# Editing an antibody Fv against a bacterial nucleotidyl transferase domain protein

The target was a bacterial polymerase nucleotidyl transferase domain-containing protein: MDRTLALDILRKSQPALRQRGVRRAALFGSVARGNHRPDSDIDIMIEIDPDAHVTVFDYADLKDYIAGLFDRPVDVVNRAQLKPQVAPTAVADAIYAF

The starting antibody Fv, numbered sequentially along each chain, was: VH: QVQLQQSGPGLVKPSGTLSLTCAVSGASISGKAEHSWVRQSPGRGLEWIGGIYNKGDTFYSPSLKSRVTMSVDQPKNQFSLHLTSVTAADTAVYYCARLDIYSVYWGQGTLVTVSS VL: DIQLTQSPSSLSVSVGDRVTITCRASQAIRRSLAWYQQKPGKAPKLLLYAASTLQSGVPSRFSGSGSGTDFTLTISSLQPEDFATYYCQHGGSLGFFGGGTKVEIK

In silico complex, binder last:
């Protein structure tokens, strides 16, 4: 999946994502870098609005919603929950849709 | 590292008020999480009583709504359950719970017996 | 109102057995279904949520499946520490728990 198409899908979904507690959403990983393989997952990083009420169950529903936006496997991560060894690379690669 | 510690009496007279408190450590009660009470009667399953969000927004089980009140003590990082007009049917193990973006956390449970 | 019906209500099984427990919702709930384990005198412990997502620290012998109204918890090879009561729960603010399934030694 092309980087531009993936970003456009996220941007068009901004109202629904914000209603579900997402403040920002970005691509990262190989699709964001432009060096992905045809079978690569889409890596999406989200930032949860600190004022939003989001439980583990709400978060699972949110991930399902985002996965349903794409015709490929999606890996959704919460920026606040990134492991220390992953966070610098993911943030450096990030291209924000909003 | 989030922990919930319950306190309150385990014996309540019929028609009295059941009152329990849950102290939260390792997280702020004023954060974006649900703080709830769940009960379990002997030989029965688990029953959600109600939940409290933010600074006092509450939702209660429809079957208990007329008798239940929940509250938050922000300075003490605690939340409480009050159930009025109790009968023998309210005898149960009561659990406090916290539901946040990471998990569901439970208190240790308090057996409350409604008896003369 | 969503009603959750678990079956069976109890199972007599041996260590090493494959265990299957079902939960049926009275109306479609997509994948908003959680599973809990409870041992006597202990609080429930979250095992799975979103029908099939394993909670951190839960052994991989536990798995979940289902969508809509019919959901399954599977233990691939029962261990001695798995004798417990298992509950399903609708993962929403208004959900109720299922009636439970007691898994006990044959």
């Amino acid at each position: 999946m092309d980087r531009t198409l993936a970003l456009d899908i996220l941007r068009k979904s901004q109202p629904a994502l914000r209603q579900r507690g997402v403040r920002r959403a970005a691509l990262f990983g190989s699709v964001a870098r432009g060096n992905h393989r045809p079978d690569s997952d889409i890596d999406i990083m989200i930032e949860i609005d600190p004022d939003a009420h989001v439980t583990v169950f709400d978060y699972a529903d949110l991930k399902d919603y985002i996965a349903g936006l794409f015709d490929r496997p999606v890996d959704v991560v919460n920026r606040a929950q990134l492991k220390p060894q992953v966070a610098p690379t993911a943030v450096a690669d990030a291209i924000y849709a909003f | 590292q989030v922990q919930l510690q319950q306190s309150g009496p385990g014996l309540v007279k019929p028609s009295g008020t059941l009152s329990l408190t849950c102290a939260v450590s390792g997280a702020s009660i004023s954060g974006k999480a649900e703080h709830s009470w769940v009960r379990q009667s002997p030989g029965r399953g688990l029953e959600w009583i109600g939940g409290i969000y933010n600074k006092g927004d509450t939702f209660y089980s429809p079957s208990l709504k007329s008798r239940v009140t929940m509250s938050v003590d922000q300075p003490k990082n605690q939340f409480s359950l009050h159930l009025t007009s109790v009968t023998a049917a309210d005898t149960a193990v009561y659990y406090c719970a916290r539901l946040d973006i990471y998990s569901v956390y439970w208190g240790q449970g308090t057996l409350v017996t409604v008896s003369s | 109102d969503i009603q959750l019906t678990q079956s069976p209500s109890s199972l007599s099984v041996s260590v090493g057995d494959r265990v299957t427990i079902t939960c049926r919702a009275s109306q479609a709930i997509r994948r908003s279904l959680a599973w809990y384990q409870q041992k006597p005198g202990k609080a429930p412990k979250l095992l799975l949520y979103a029908a099939s997502t394993l909670q951190s620290g839960v052994p991989s012998r536990f798995s979940g499946s289902g969508s809509g109204t019919d959901f399954t918890l599977t233990i691939s090879s029962l261990q001695p520490e798995d004798f417990a009561t298992y509950y399903c729960q609708h993962g929403g603010s208004l959900g109720f728990f299922g009636g439970g399934t007691k898994v006990e030694i044959k």

All structures and effects on binding described here are computed predictions, not measurements.

## Heavy Y102Q and V104Y

The modeled complex suggested that heavy Y102Q and V104Y together greatly loosened binding versus the reference, here the starting design. In CDR-H3, Y102 had packed against target Q81 and V104 against target F57. The mutant, which lost one aromatic ring and gained another, could not be placed confidently on the target. Either edit could have been responsible, and neither was kept.

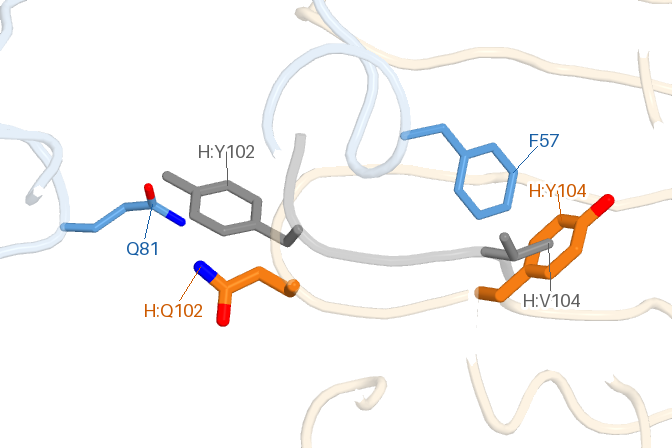
Heavy Y102Q and V104Y laid onto the reference pose near target F57 and Q81, with old side chains gray, new ones orange and target residues blue. Each close-up shows one of several predicted models, with close polar atoms joined by dashes; some don't hold up in repeat predictions, and the text doesn't count them.

## Heavy I101V

Introducing heavy I101V sharply lowered the predicted affinity. This CDR-H3 isoleucine had rested against target V54 and Y59, whereas the mutant had no reliable pose. Valine is only one carbon smaller, which suggested that this hydrophobic spot needed the full reach of isoleucine. I101 stayed.

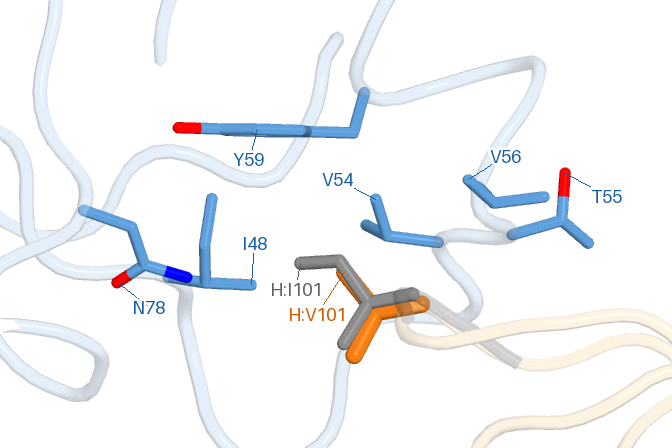
Heavy I101V among target I48, V54, T55, V56, Y59 and N78.

## Heavy V104F

Introduced alone, heavy V104F gave a severely compromised predicted affinity. The valine's contact with target F57 gave way to an uncertain binding mode. Aromatic rings often pack well together, but heavy L99 and light A34 and Y49 already surrounded F57, so there was probably no room for another ring. The same may have applied to the earlier tyrosine. V104 was retained.

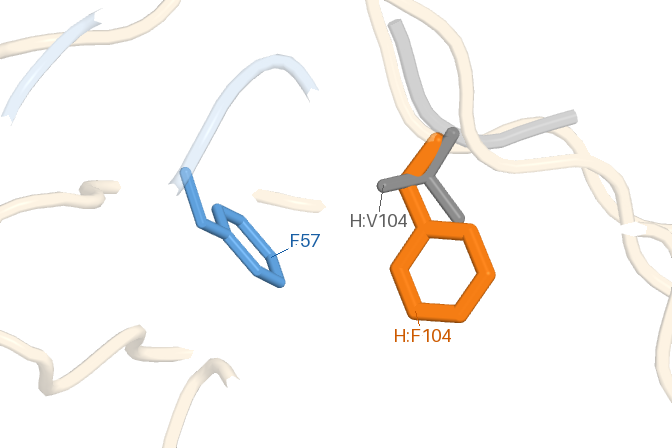
Heavy V104F beside target F57.

## Heavy N54S

The model suggested that heavy N54S tightened binding, and this mutant became the reference. In CDR-H2, the asparagine had made no consistent target contact, and the serine only grazed target H53. Meanwhile, a backbone hydrogen bond between heavy E34 and target H53 disappeared. These contacts did not explain the gain, though a smaller side chain may have let the loops settle differently.

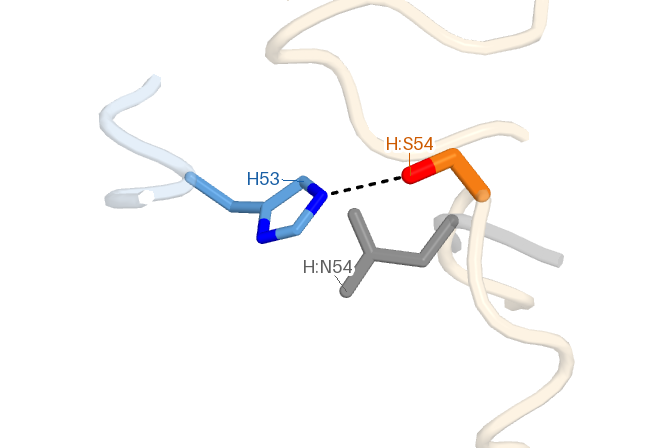
Heavy N54S near target H53.

## Heavy Y102K

Introducing heavy Y102K lowered the predicted affinity by a wide margin. The tyrosine had lain against target Q81, but no dependable complex emerged with lysine. A flat ring offers a broad surface for a glutamine to rest on, which a flexible, charged chain probably could not replace. The edit was dropped.

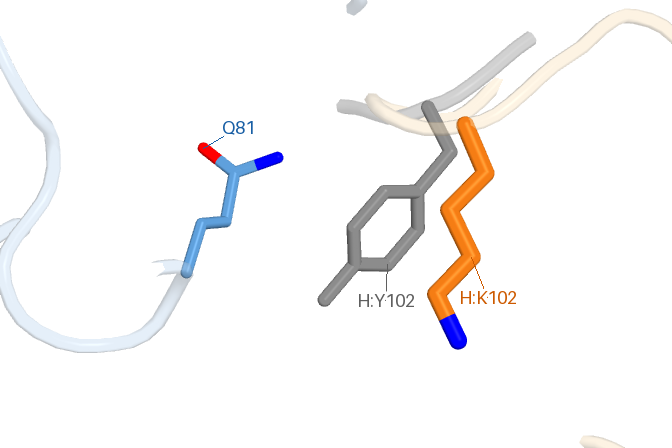
Heavy Y102K laid onto the reference pose beside target Q81.

## Light A50L

With light A50L, the computed affinity was badly compromised. The CDR-L2 alanine had only brushed A60 on a target helix, and the leucine mutant could not be positioned with confidence. A faint contact does not always mean spare room, and leucine may have crowded the helix or the neighboring light Y49. Alanine remained.

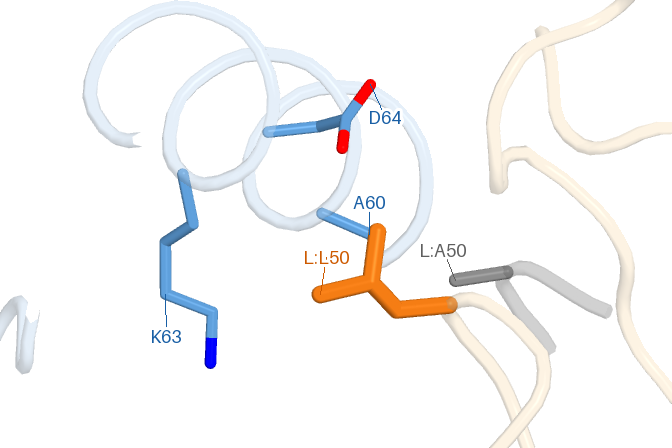
Light A50L facing target A60, K63 and D64.

## Heavy K32L

Modeling suggested that heavy K32L loosened binding greatly. In the reference, this CDR-H1 lysine packed against P50 in a target loop, while the mutant's placement was unresolved. Leucine might seem a natural partner for proline, but added hydrophobicity was not enough, perhaps because its branched shape suited the loop poorly. The edit was discarded.

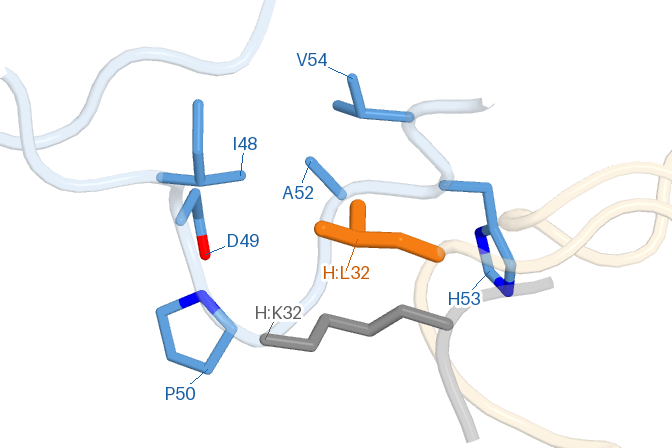
Heavy K32L laid onto the reference pose near target D49, P50, A52 and H53.

## Heavy I101S

Introducing heavy I101S caused a large drop in predicted affinity. Besides packing on target V54 and Y59, I101 by now formed a backbone-to-backbone hydrogen bond with V54. The serine mutant had no trustworthy pose. Serine could in principle make that bond too, so the missing hydrophobic bulk was the likelier cause, as with valine. The reference was unchanged.

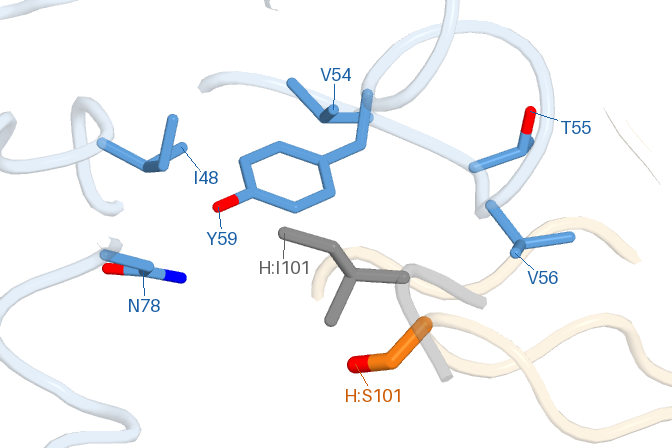
Heavy I101S laid onto the reference pose among target I48, V54, T55, V56, Y59 and N78.

## Heavy A33V and L99A

Introduced together, heavy A33V and L99A left the predicted affinity heavily compromised. A33 in CDR-H1 had lightly touched target H53, and L99 in CDR-H3 had packed against target T55 and F57. The mutant's contacts could not be established. Trimming the leucine may have left a cavity, or valine may have crowded H53, but the pair did not separate these possibilities. Both edits were dropped.

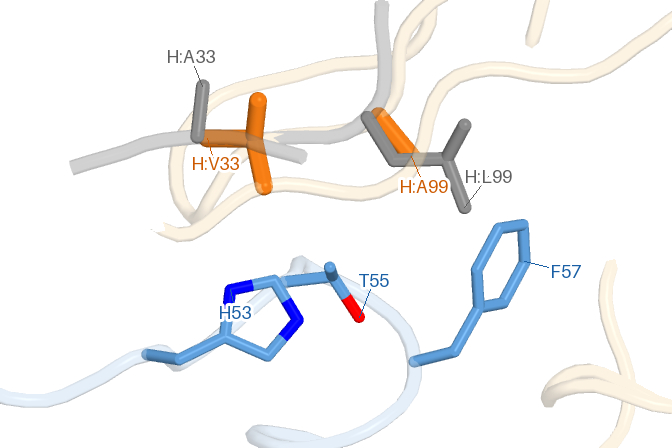
Heavy A33V and L99A with target H53, T55 and F57.

## Heavy D100R

The model indicated that heavy D100R made binding much looser. The backbone of this CDR-H3 aspartate had hydrogen-bonded to that of target V56, and the mutant lacked a well-defined pose. Even when a contact runs through the backbone, the side chain can matter: a long, oppositely charged arginine may have disturbed the loop shape that presented the bond. D100 was kept.

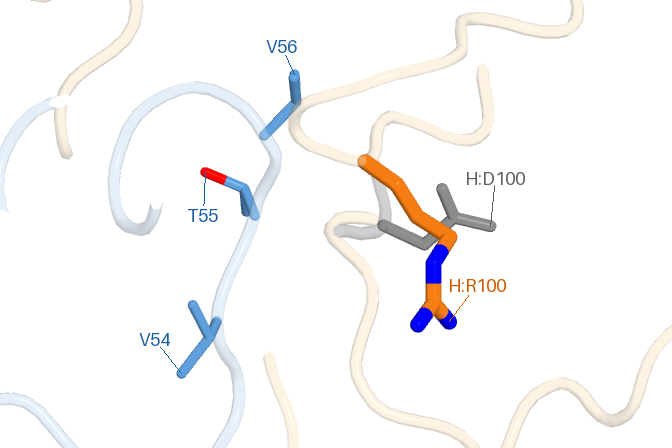
Heavy D100R laid onto the reference pose beside target V54, T55 and V56.

## Heavy K32P

Introducing heavy K32P raised the predicted affinity, and the mutant, which also carried N54S, became the reference. Proline packed against target P50 just as lysine had, so no new contact accounted for the gain. Because leucine had fared poorly here, simply removing the charge was an unlikely explanation. Proline restricts the backbone and may have held CDR-H1 in a favorable shape.

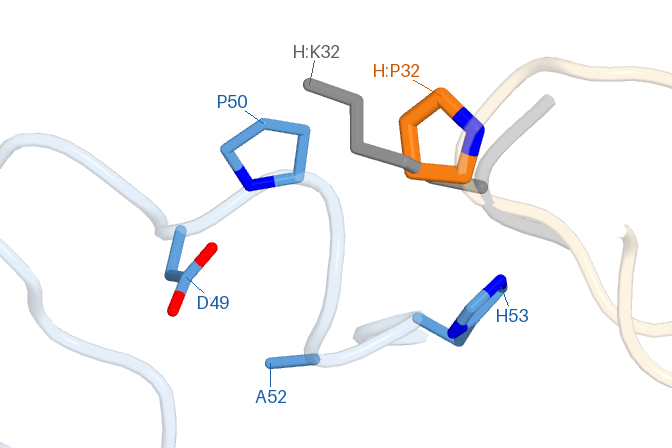
Heavy K32P near target D49, P50, A52 and H53.

## Heavy Y102K, a second time

Introduced into the new reference, heavy Y102K again gave a severely compromised predicted affinity. The tyrosine's packing on target Q81 was replaced by an uncertain pose. Proline in CDR-H1 apparently could not offset the loss of the ring in CDR-H3, and the edit was set aside.

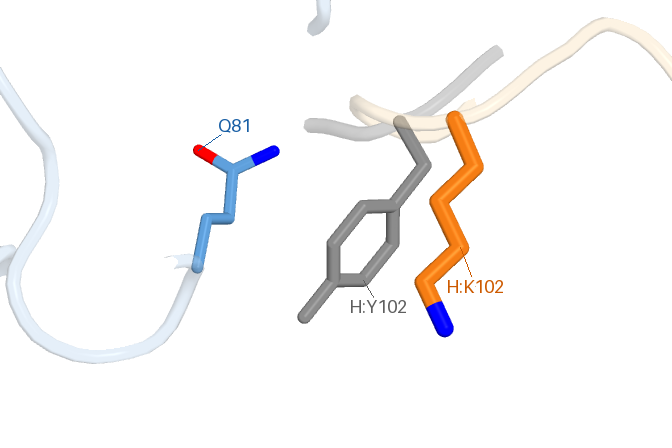
Heavy Y102K laid onto the reference pose next to target Q81.

## Heavy G31S and light G91T

The modeled complex suggested that heavy G31S and light G91T together tightened binding, and both were carried into the reference. In CDR-L3, G91 had barely reached target F57, whereas threonine packed against it. In CDR-H1, G31 had skimmed target H53, but serine made no lasting contact.

The surroundings shifted too. Heavy P32 moved its packing from target P50 to H53, heavy K55 lost a salt bridge with target D51, and light G92 lost a backbone hydrogen bond to target T55. Fuller enclosure of F57 was a plausible source of the gain, as was stiffening the loops by replacing glycines, but neither edit was tested alone.

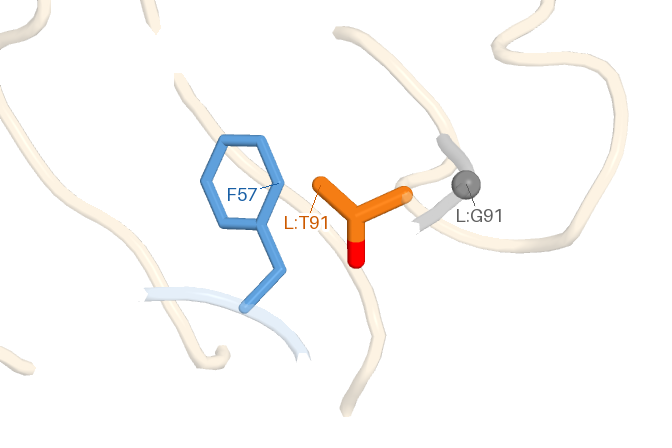
Light G91T beside target F57.

## Heavy Y102K, a third time

Introducing heavy Y102K into this reference once more lowered the predicted affinity steeply. Tyrosine had still packed against target Q81, and the lysine mutant again could not be placed reliably. The same result in three backgrounds strengthened the inference that the ring mattered, and Y102 stayed.

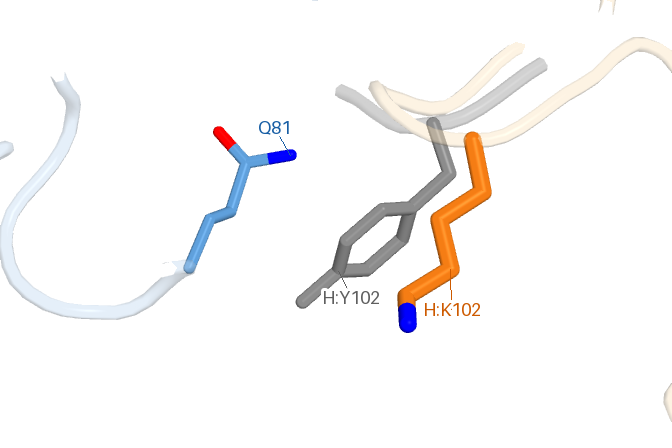
Heavy Y102K and target Q81, with the mutant laid onto the reference pose.

## Light G95K

With light G95K, the predicted affinity was roughly conserved. The CDR-L3 glycine had no stable target contact, and lysine only just reached target F57. The position seemed to have room for a long side chain, but such a glancing contact offered little. The edit was not carried forward.

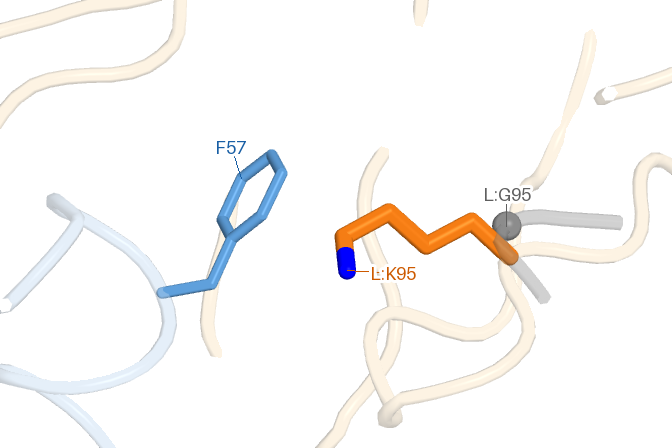
Light G95K near target F57.

## Light S32K

The model suggested that light S32K left binding essentially unchanged. The CDR-L1 serine had hydrogen-bonded to target D61, and lysine instead packed against D61 and formed a salt bridge with it. The costs of stripping water from the charges and immobilizing a long side chain may have canceled the extra attraction. Serine was retained.

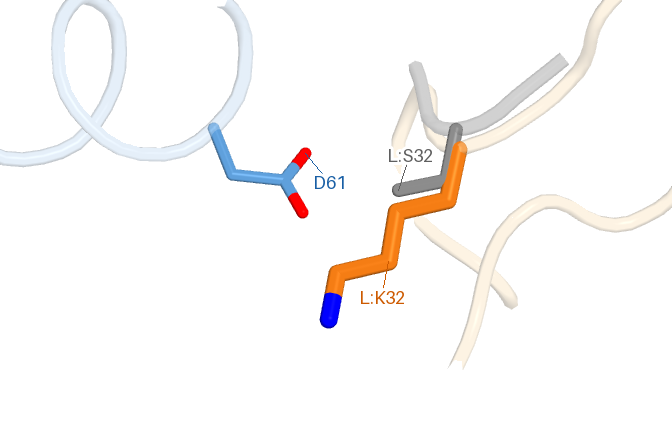
Light S32K beside target D61.

## Heavy S30A

Introducing heavy S30A kept the predicted affinity about the same. Neither serine nor alanine at this CDR-H1 position contacted the target consistently, so the hydroxyl probably contributed little. The reference stood.

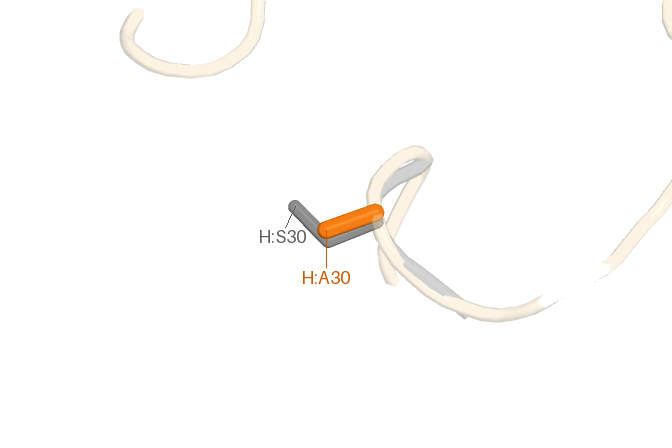
Heavy S30A, with no target residue close enough to be drawn.

## Heavy I101R

Introduced into the reference, heavy I101R gave a greatly compromised predicted affinity. Isoleucine had packed on target V54 and Y59 and shared a backbone hydrogen bond with V54, while the arginine mutant had no convincing pose. Arginine has ample length, but probably put a charge where nonpolar packing was needed. With the valine and serine results, this suggested that both size and chemistry mattered, and I101 was kept.

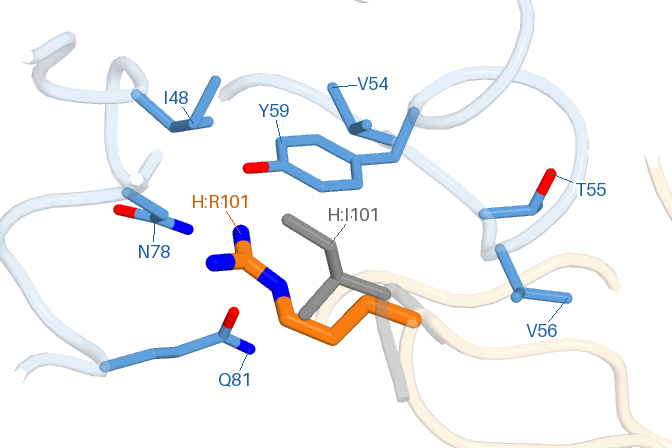
Heavy I101R among target I48, V54, T55, V56, Y59, N78 and Q81.

## The final design

The best design carried heavy G31S, K32P and N54S with light G91T. It had a confidently modeled interface and was predicted to bind far better than the starting Fv.

Its sequence was: VH: QVQLQQSGPGLVKPSGTLSLTCAVSGASISSPAEHSWVRQSPGRGLEWIGGIYSKGDTFYSPSLKSRVTMSVDQPKNQFSLHLTSVTAADTAVYYCARLDIYSVYWGQGTLVTVSS VL: DIQLTQSPSSLSVSVGDRVTITCRASQAIRRSLAWYQQKPGKAPKLLLYAASTLQSGVPSRFSGSGSGTDFTLTISSLQPEDFATYYCQHTGSLGFFGGGTKVEIK

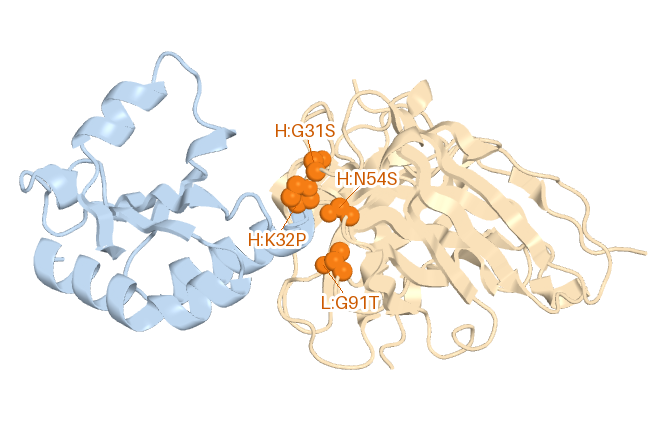
The whole final complex, with the target pale blue, the binder pale orange and side chains that differ from the start as orange spheres.

## What this target wants from a binder

The predictions favored a close, largely nonpolar enclosure of target F57, formed by heavy L99 and V104 and light A34, L46, Y49 and T91. Light Y49 also covered target V56 and A60. Next to this cluster, they favored the original CDR-H3: backbone hydrogen bonds from heavy D100 and I101 to target V56 and V54, isoleucine against target V54 and Y59, and the heavy Y102 ring against target Q81.

At the target loop holding D51 and H53, the models favored proline at heavy 32 and a small serine at heavy 54, with heavy Y53 resting on target H53. The acidic face of the target helix paired with polar partners: light R31 with D64, and light S32 with D61, where lysine did about equally well.

The predictions argued against aromatic bulk at heavy 104, leucine at light 50 or heavy 32, smaller side chains at heavy 101, and positive charges at heavy 100 to 102. Every mutant that altered CDR-H3 was predicted to bind much worse, and the computed gains came from compact side chains in the surrounding loops.